Biochemist: The target is an acyl-coenzyme A thioesterase PaaI-like protein from Marinicella: MTQSKAAAGQRLYHYWQKLHNKPLGPWLFNKILALHVPYSGSIKAQVKLLEPGRCEVLLPYRRANTNHLNSVHALATANLGEMAGGLAMLTGLGDTVRGIVTRIDTEYLKKARGNLIAKADVAIPTVTEDKTEYRVRTHIFDADGDEVTRVTVTWLLSPTQ

The starting binder is a nanobody, numbered sequentially along its chain: EVQLVESGGGLVQAGGSLRLFCAASGFTISRYIIAWLRQAPGKRREWVALIAPDGDTNYADSVKDRFTISRDNAKNTVSLQMNSLKPEDTAIYFCARFGGKEGILWGQGTQVTVSS

Computed backbone of the complex, before any changes:
């Protein structure tokens, strides 16, 4: 199970705040993100907006991310949704909460073609007890504005102290 | 102990070339994003060029097509080839490592001076 510490999310948000408005900053931020989560880096997603509780991520069309029918692979869209939802939540939790993913549910609503954008808007939970379950939903859209994939990630959250 | 040490700076005439080197000790340079930045007198430090572990690179517009960043994994170094140098390229050039848990690691810098 992949465990994400709130300190890592807060450090990434700090990088975003310093970098997103600089000429080379977005590029550097996305490379730093890929260092922290190499598997997620493999899909070459690009964070476009990051705030506590909110994240938008562009997945540019790439042949390497496609299935045999030239649609974006189901696992690439699941990873995209998990990434956007996780960043939205973890950037809002501060460094006093840790979490681990226990379930990913993905609904495939339309064939995923071309560039995709994942949008997550997450109410930040107050975590006072160990093993608090929290669900995060991310919506993924194609260039026509149609929702192609919906990803729900179940987190198990605990205070760090 | 982790360090970055720059070398190759000096005085060169406008239109000339220099190659800077950034040597890493105490860590594997190919595992991190490595950047060259520069600071001219009285100015803020600015980006020059970056290389990521996957080999992807990026450049400031002011040096694009004149400067090339590259990495030699066997020597644990990153270099900056600087061609068609201009007086406005005069600065202290710094190597930096991004993506480490302890923040940004900076080298000491090497002076590049381009005379007209």
């Amino acid at each position: 199970m992949t465990q994400s510490k709130a300190a890592a999310g807060q450090r990434l948000y700090h990088y975003w705040q310093k970098l997103h408005n600089k000429p080379l900053g977005p590029w550097l931020f996305n490379k730093i993100l890929a260092l922290h989560v190499p598997y997620s880096g493999s899909i070459k997603a690009q964070v476009k907006l990051l705030e506590p509780g909110r994240c938008e991520v562009l997945l540019p069309y790439r042949r390497a991310n496609t299935n045999h029918l030239n649609s974006v692979h189901a696992l690439a869209t699941a990873n995209l949704g998990e990434m956007a939802g996780g960043l939205a939540m973890l950037t809002g939790l501060g460094d006093t909460v840790r979490g681990i993913v226990t379930r990913i549910d993905t609904e495939y609503l339309k064939k995923a073609r071309g560039n995709l954008i994942a949008k997550a808007d997450v109410a930040i939970p107050t975590v006072t007890e160990d093993k608090t379950e929290y669900r995060v939903r991310t919506h993924i859209f194609d260039a026509d504005g149609d929702e192609v994939t919906r990803v729900t990630v179940t987190w198990l959250l605990s205070p760090t102290q | 102990e982790v360090q970055l040490v720059e070398s190759g700076g000096g005085l060169v005439q406008a239109g000339g070339s220099l190659r800077l080197f950034c040597a890493a000790s105490g860590f594997t340079i190919s595992r991190y994003i490595i950047a060259w930045l520069r600071q001219a007198p009285g100015k803020r430090r600015e980006w020059v060029a970056l290389i990521a572990p996957d080999g992807d690179t990026n450049y400031a517009d002011s040096v694009k097509d004149r400067f090339t960043i590259s990495r030699d994994n066997a020597k644990n170094t990153v270099s900056l080839q600087m061609n068609s140098l201009k007086p406005e390229d005069t600065a202290i050039y710094f190597c930096a490592r991004f993506g480490g848990k302890e923040g940004i690691l900076w080298g000491q810098g090497t002076q590049v001076t381009v005379s007209s």

Structural biologist: All the structures and outcomes here are computed predictions, with no experimental confirmation.

Biochemist: Take I33F+I34T in the binder's CDR1. I33 rests against target L28, K31, I32 and L35, while I34 has no consistent contact. Gain, loss or no change?

Structural biologist: A large predicted loss, so the starting design remains our reference. The mutant cannot be placed reliably on the target. Phenylalanine may be too bulky at 33, but this pair doesn't separate the two substitutions.

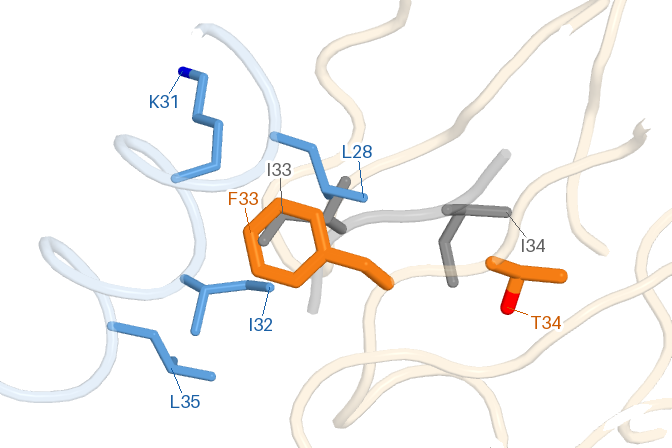
I33F+I34T beside target L28, K31, I32 and L35, with old side chains in gray, new ones in orange and target residues in blue. Only one of the repeated predictions is pictured each time, with dashes for its possible hydrogen bonds; a bond that most other predictions lack is treated as absent in the text.

Biochemist: In CDR2, P53 touches target L35. Would you expect P53D to make a stronger or weaker binder?

Structural biologist: Stronger, by prediction, and it becomes the reference. D53 still touches L35, and framework W47 picks up target L19. The added negative charge may suit a loop that already pairs with target K31 and K44, though D53 forms no salt bridge itself.

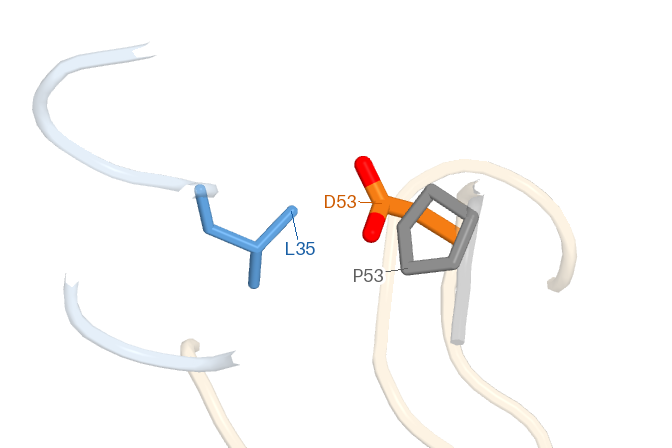
P53D beside target L35.

Biochemist: Its neighbor D54 forms salt bridges with target K31 and K44. Will the target be bound less tightly after D54G?

Structural biologist: Yes, predicted binding is far weaker, and no dependable arrangement of the complex emerges. Glycine removes the carboxylate that pairs with both lysines and may also loosen the loop.

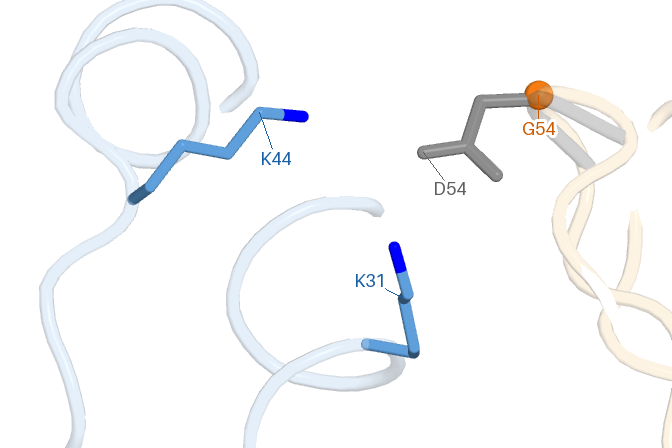
D54G laid onto the earlier design's pose, with target K31 and K44.

Biochemist: Now I33F alone, changing the side chain that meets target L28, K31, I32 and L35. Does binding improve over the reference?

Structural biologist: No, modelled binding declines sharply. The binder's placement is again uncertain, so phenylalanine is damaging even without I34T. This helical patch probably accommodates a branched aliphatic side chain better than a broad, rigid ring.

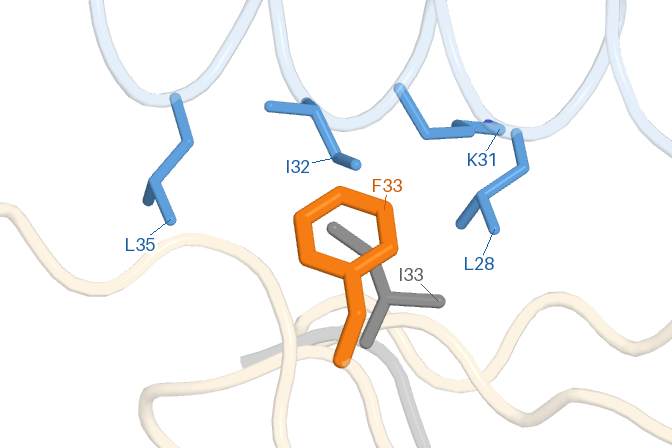
I33F with target L28, K31, I32 and L35.

Biochemist: In CDR3, G100 and G103 only graze target Y15. What's the likely effect of G100F+G103Y?

Structural biologist: A predicted gain, and both join P53D in the reference. F100 lies against target A8, R11, L12 and H36, with a backbone hydrogen bond to Y15. Y103 finds no steady partner, while binder W47 loses target L19 and binder F98 loses target I32. The surface newly covered by F100 is the plausible explanation, although neither substitution appears alone.

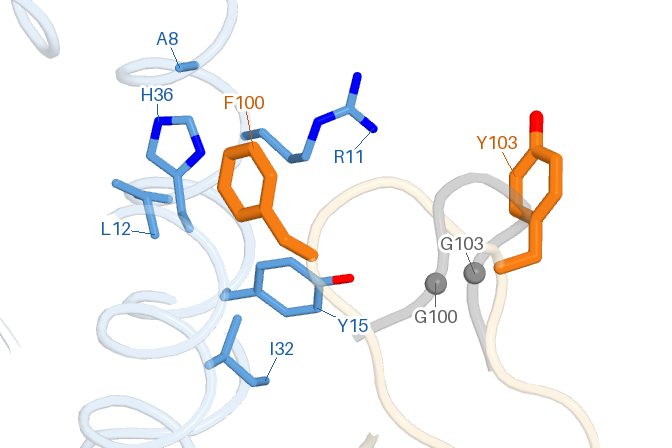
G100F+G103Y, with the old binder laid onto the new pose, among target A8, R11, L12, Y15, I32 and H36.

Biochemist: Binder F98 leans on target L28. Is it true that F98D would leave binding unaffected?

Structural biologist: No, predicted binding drops steeply. D98 makes no lasting contact, and binder A52 loses target W27, though F100 gains target I32. A short, charged side chain is probably a poor partner for that leucine.

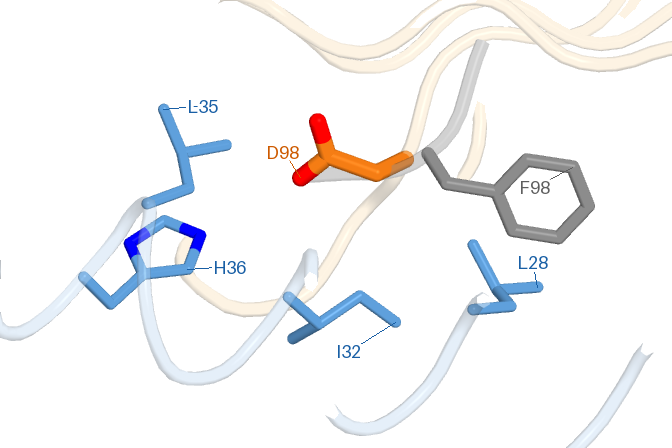
F98D with target L28, I32, L35 and H36.

Biochemist: F98H puts a different ring in place of the one against target L28. Gain, loss or no change?

Structural biologist: A large computed loss. Yet H98 touches target Y15, L28 and I32, binder N58 reaches target L24, and binder E102 gains a backbone hydrogen bond to target Y15. The contacts don't explain the result. Taken with F98D, it suggests that this position needs a nonpolar side chain.

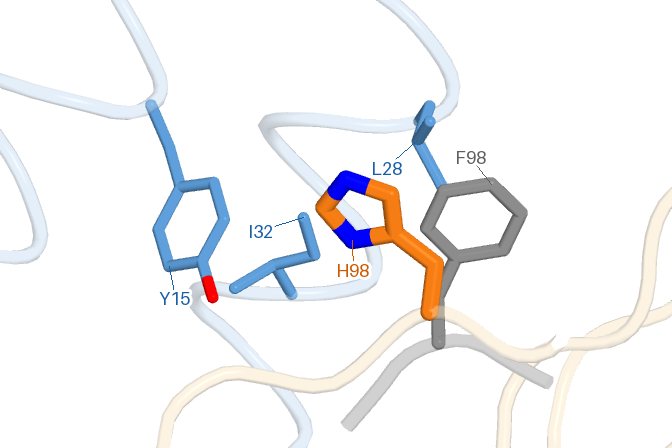
F98H with target Y15, L28 and I32.

Biochemist: Binder F100 covers target A8, R11, L12 and H36 and has that backbone bond to Y15. Would F100I give a stronger or weaker binder?

Structural biologist: Weaker, in the prediction. I100 keeps target L12 and H36 and adds I32, but gives up A8, R11 and the Y15 bond. Binder N58 gains target L24. Hydrophobicity alone seems insufficient at 100, where the ring's reach and flat shape may matter.

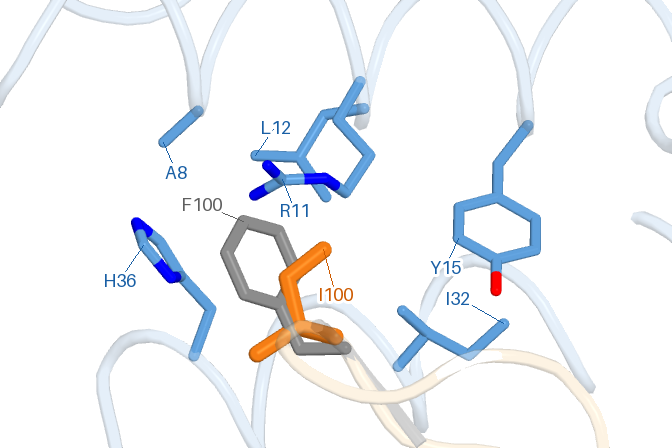
F100I among target A8, R11, L12, Y15, I32 and H36.

Biochemist: Binder D53 sits against target L35. Will the target be held less tightly after D53I?

Structural biologist: Yes, less tightly, as modelled. I53 still meets L35, while binder F100 loses its backbone bond to target Y15. Proline, aspartate and isoleucine all reach that leucine, so aspartate's advantage probably comes from its charge or its ease of hydration.

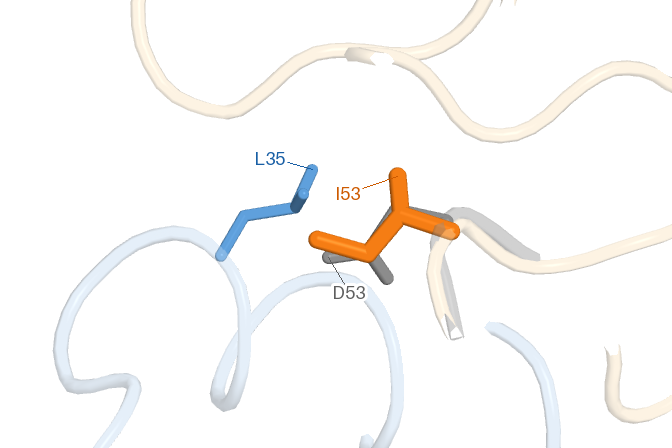
D53I beside target L35.

Biochemist: In CDR1, Y32 makes only glancing contact with target L35. Does Y32I improve on the reference?

Structural biologist: No, predicted binding declines. I32 of the binder has no persistent target contact, and the bond from F100 to target Y15 disappears. The tyrosine may help support the binding loops, since its direct contact explains little.

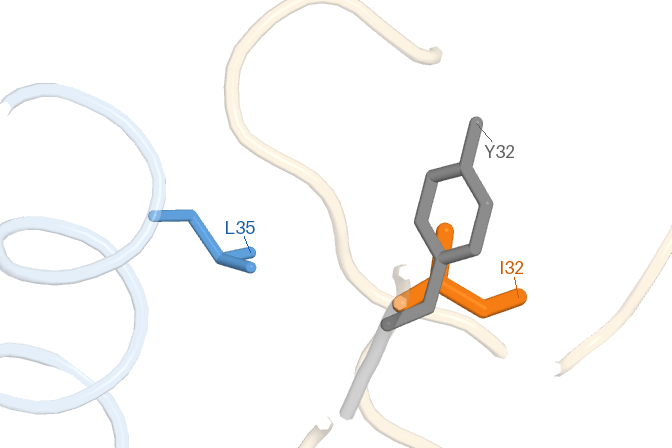
Binder Y32I beside target L35.

Biochemist: What's the likely effect of T57R+F100Y? T57 in CDR2 just brushes target W27, and F100 contacts target A8, R11, L12, Y15 and H36.

Structural biologist: A loss in predicted binding. R57 still only brushes W27. Y100 keeps target A8, L12 and H36 and hydrogen-bonds to that histidine, but loses R11 and the Y15 bond. Binder N58 gains target L24. The hydroxyl may shift the ring, or the arginine may be unwelcome near the target's lysines; either substitution could be responsible.

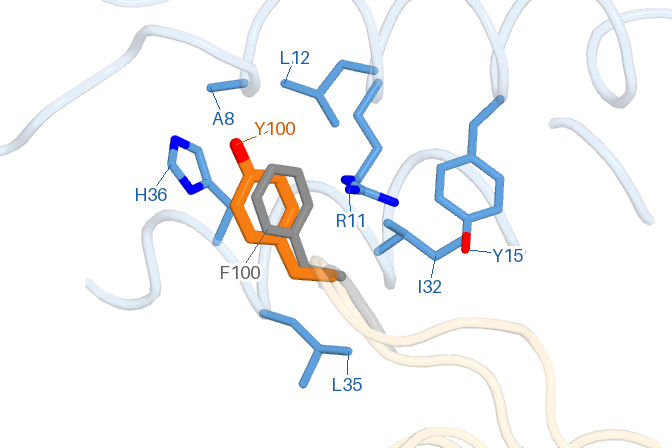
F100Y among target A8, R11, L12, Y15, I32, L35 and H36.

Biochemist: Would I33F+D53P leave binding unaffected? I33 nestles among target L28, K31, I32 and L35, and D53 also touches L35.

Structural biologist: No, computed binding falls a long way. Both new residues keep those partners, but binder D54 loses its salt bridge to target K44, and A52 loses target W27. Binder N58 and F100 gain target L24 and I32, respectively. The larger ring may displace CDR2, and the proline undoes an earlier gain, so both could contribute.

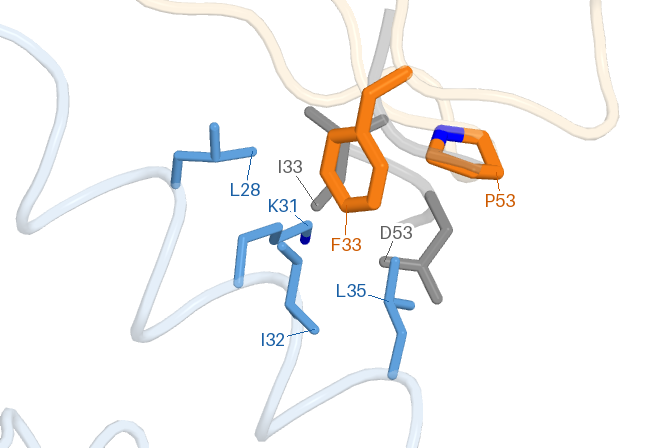
I33F+D53P with target L28, K31, I32 and L35.

Biochemist: F100L replaces the ring that contacts target A8, R11, L12 and H36, at the position bonded to target Y15. Gain, loss or no change?

Structural biologist: A predicted loss. L100 retains target R11, L12 and H36 and makes a backbone hydrogen bond to R11, but lacks A8 and the Y15 bond. Binder A52 also loses target W27. Like isoleucine, leucine appears unable to span the patch that phenylalanine covers.

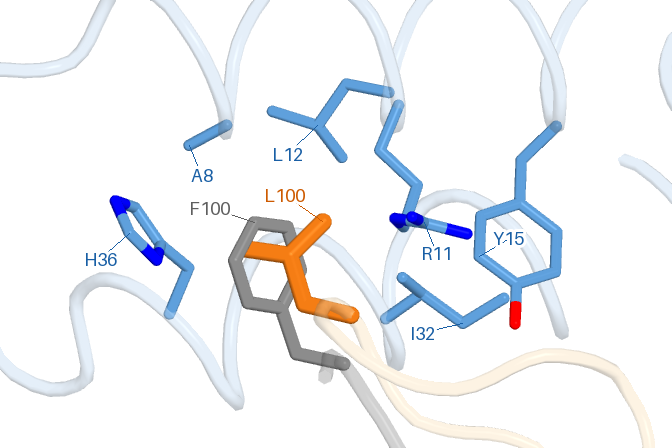
F100L among target A8, R11, L12, Y15, I32 and H36.

Biochemist: In CDR2, D56 lies against target W27 and K31 and forms a salt bridge with that lysine. Stronger or weaker with D56Q?

Structural biologist: Much weaker, by prediction. Q56 touches and hydrogen-bonds to K31, but the salt bridge and W27 contact are gone. Binder F100 also loses target R11 and its bond to Y15. A neutral amide apparently cannot stand in for the charge.

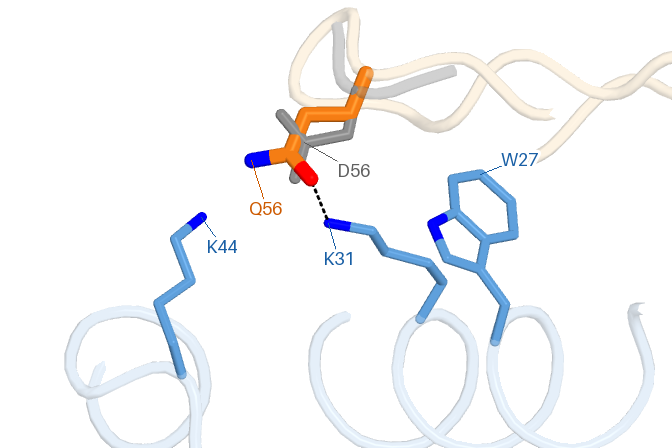
D56Q with target W27, K31 and K44.

Biochemist: Binder I33 contacts target L28, K31, I32 and L35, and G99 in CDR3 has a backbone hydrogen bond to target Y15. Will binding be looser after I33V+G99M?

Structural biologist: Yes, it is predicted to be far looser. V33 reaches only L28 and K31, while M99 keeps the Y15 bond and touches L35. Binder F100 trades its own Y15 bond for contact with target I32, A52 loses target W27, and N58 gains target L24. Valine may underfill the patch, or methionine may strain CDR3; their effects aren't separable here.

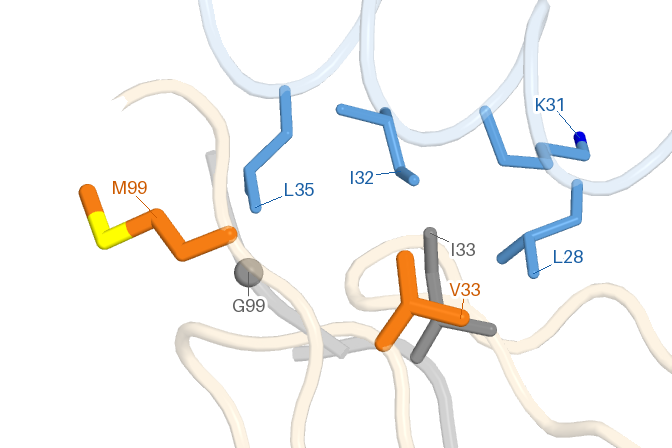
I33V+G99M with target L28, K31, I32 and L35.

Biochemist: Consider I33F alone, now that the reference carries F100 and Y103. I33 still sits among target L28, K31, I32 and L35. Does binding improve?

Structural biologist: No, predicted binding declines greatly, and the mutant has no trustworthy docked position. The altered CDR3 apparently cannot compensate for the extra bulk at 33.

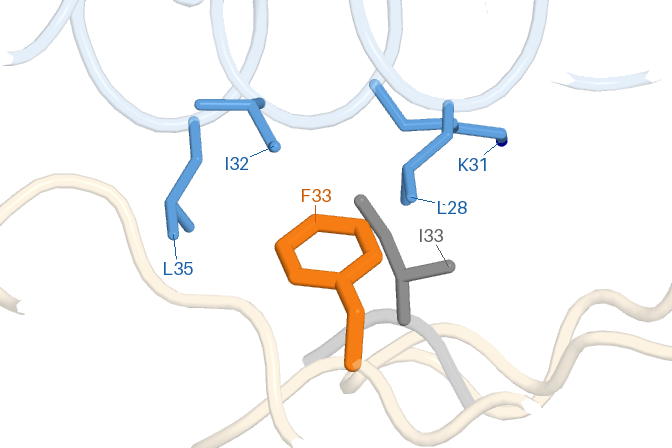
I33F beside target L28, K31, I32 and L35.

Biochemist: Binder Y59, in CDR2, scarcely reaches target L24. What's the likely effect of Y59D?

Structural biologist: No real change is predicted, and the reference keeps Y59. D59 is just as marginal to L24. This position probably lies too far toward the edge of the interface for its chemistry to matter much.

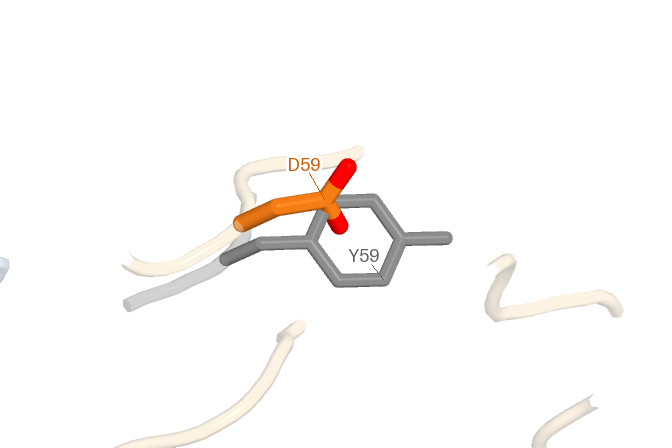
Y59D, with no target residue close enough to be drawn.

Biochemist: Binder N58 rests on target W27, and G99 bonds through the backbone to target Y15. Is it true that N58R+G99S would leave binding unaffected?

Structural biologist: No, modelled binding drops sharply. Both positions keep those contacts, binder D56 gains a hydrogen bond to target W27, and F100 gains target I32 while losing its Y15 bond. That hardly explains so large a drop. Arginine might offset CDR2's negative charge, or CDR3 might need glycine's flexibility, but neither substitution is isolated.

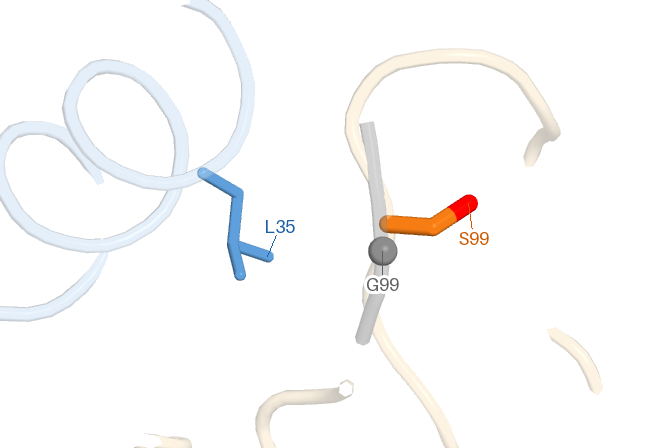
G99S beside target L35.

Biochemist: Which design comes out best overall?

Structural biologist: The one carrying P53D+G100F+G103Y. Its predicted binding is far better than the starting design's, and its interface is modelled with confidence. Its sequence is: EVQLVESGGGLVQAGGSLRLFCAASGFTISRYIIAWLRQAPGKRREWVALIADDGDTNYADSVKDRFTISRDNAKNTVSLQMNSLKPEDTAIYFCARFGFKEYILWGQGTQVTVSS

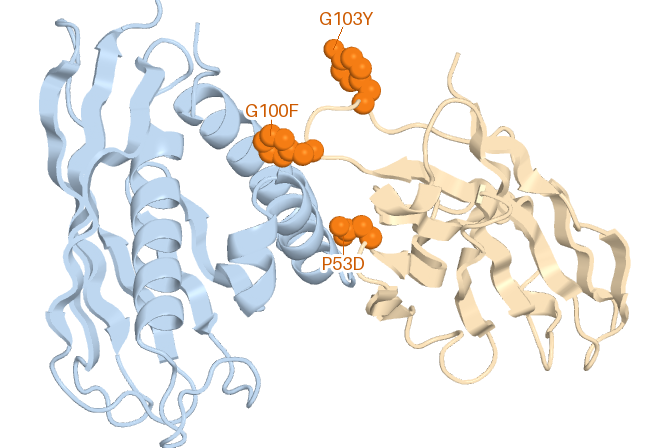
The whole final complex, with the target in pale blue, the binder in pale orange and the P53D, G100F and G103Y side chains as orange spheres.

Biochemist: So what does this target want from a binder?

Structural biologist: The predictions favor closely fitted nonpolar side chains against its helices. Binder I33 meets target L28, K31, I32 and L35, and F98 also covers target L28. Binder W47, L50 and A52 together contact target L24, W27, L28 and K31, though no mutant varies them.

Beside that patch, they favor an acidic CDR2, with D54 paired to target K31 and K44, D56 paired to target K31, and aspartate over proline or isoleucine at 53. In CDR3, they prefer phenylalanine at 100 to isoleucine or leucine, spanning target A8, R11, L12 and H36, with backbone bonds from binder G99 and F100 to target Y15.

They argue against phenylalanine at binder position 33, polar replacements at 98, removing the charge at 54 or 56, and exchanging Y32 for isoleucine. Valine at 33, arginine at 57 or 58, larger residues at 99 and tyrosine at 100 are suspect, but appear only in combinations. Position 59 tolerates aspartate. Extra contacts alone don't ensure better predicted binding; the side chain's size, shape and charge have to suit the surface it meets.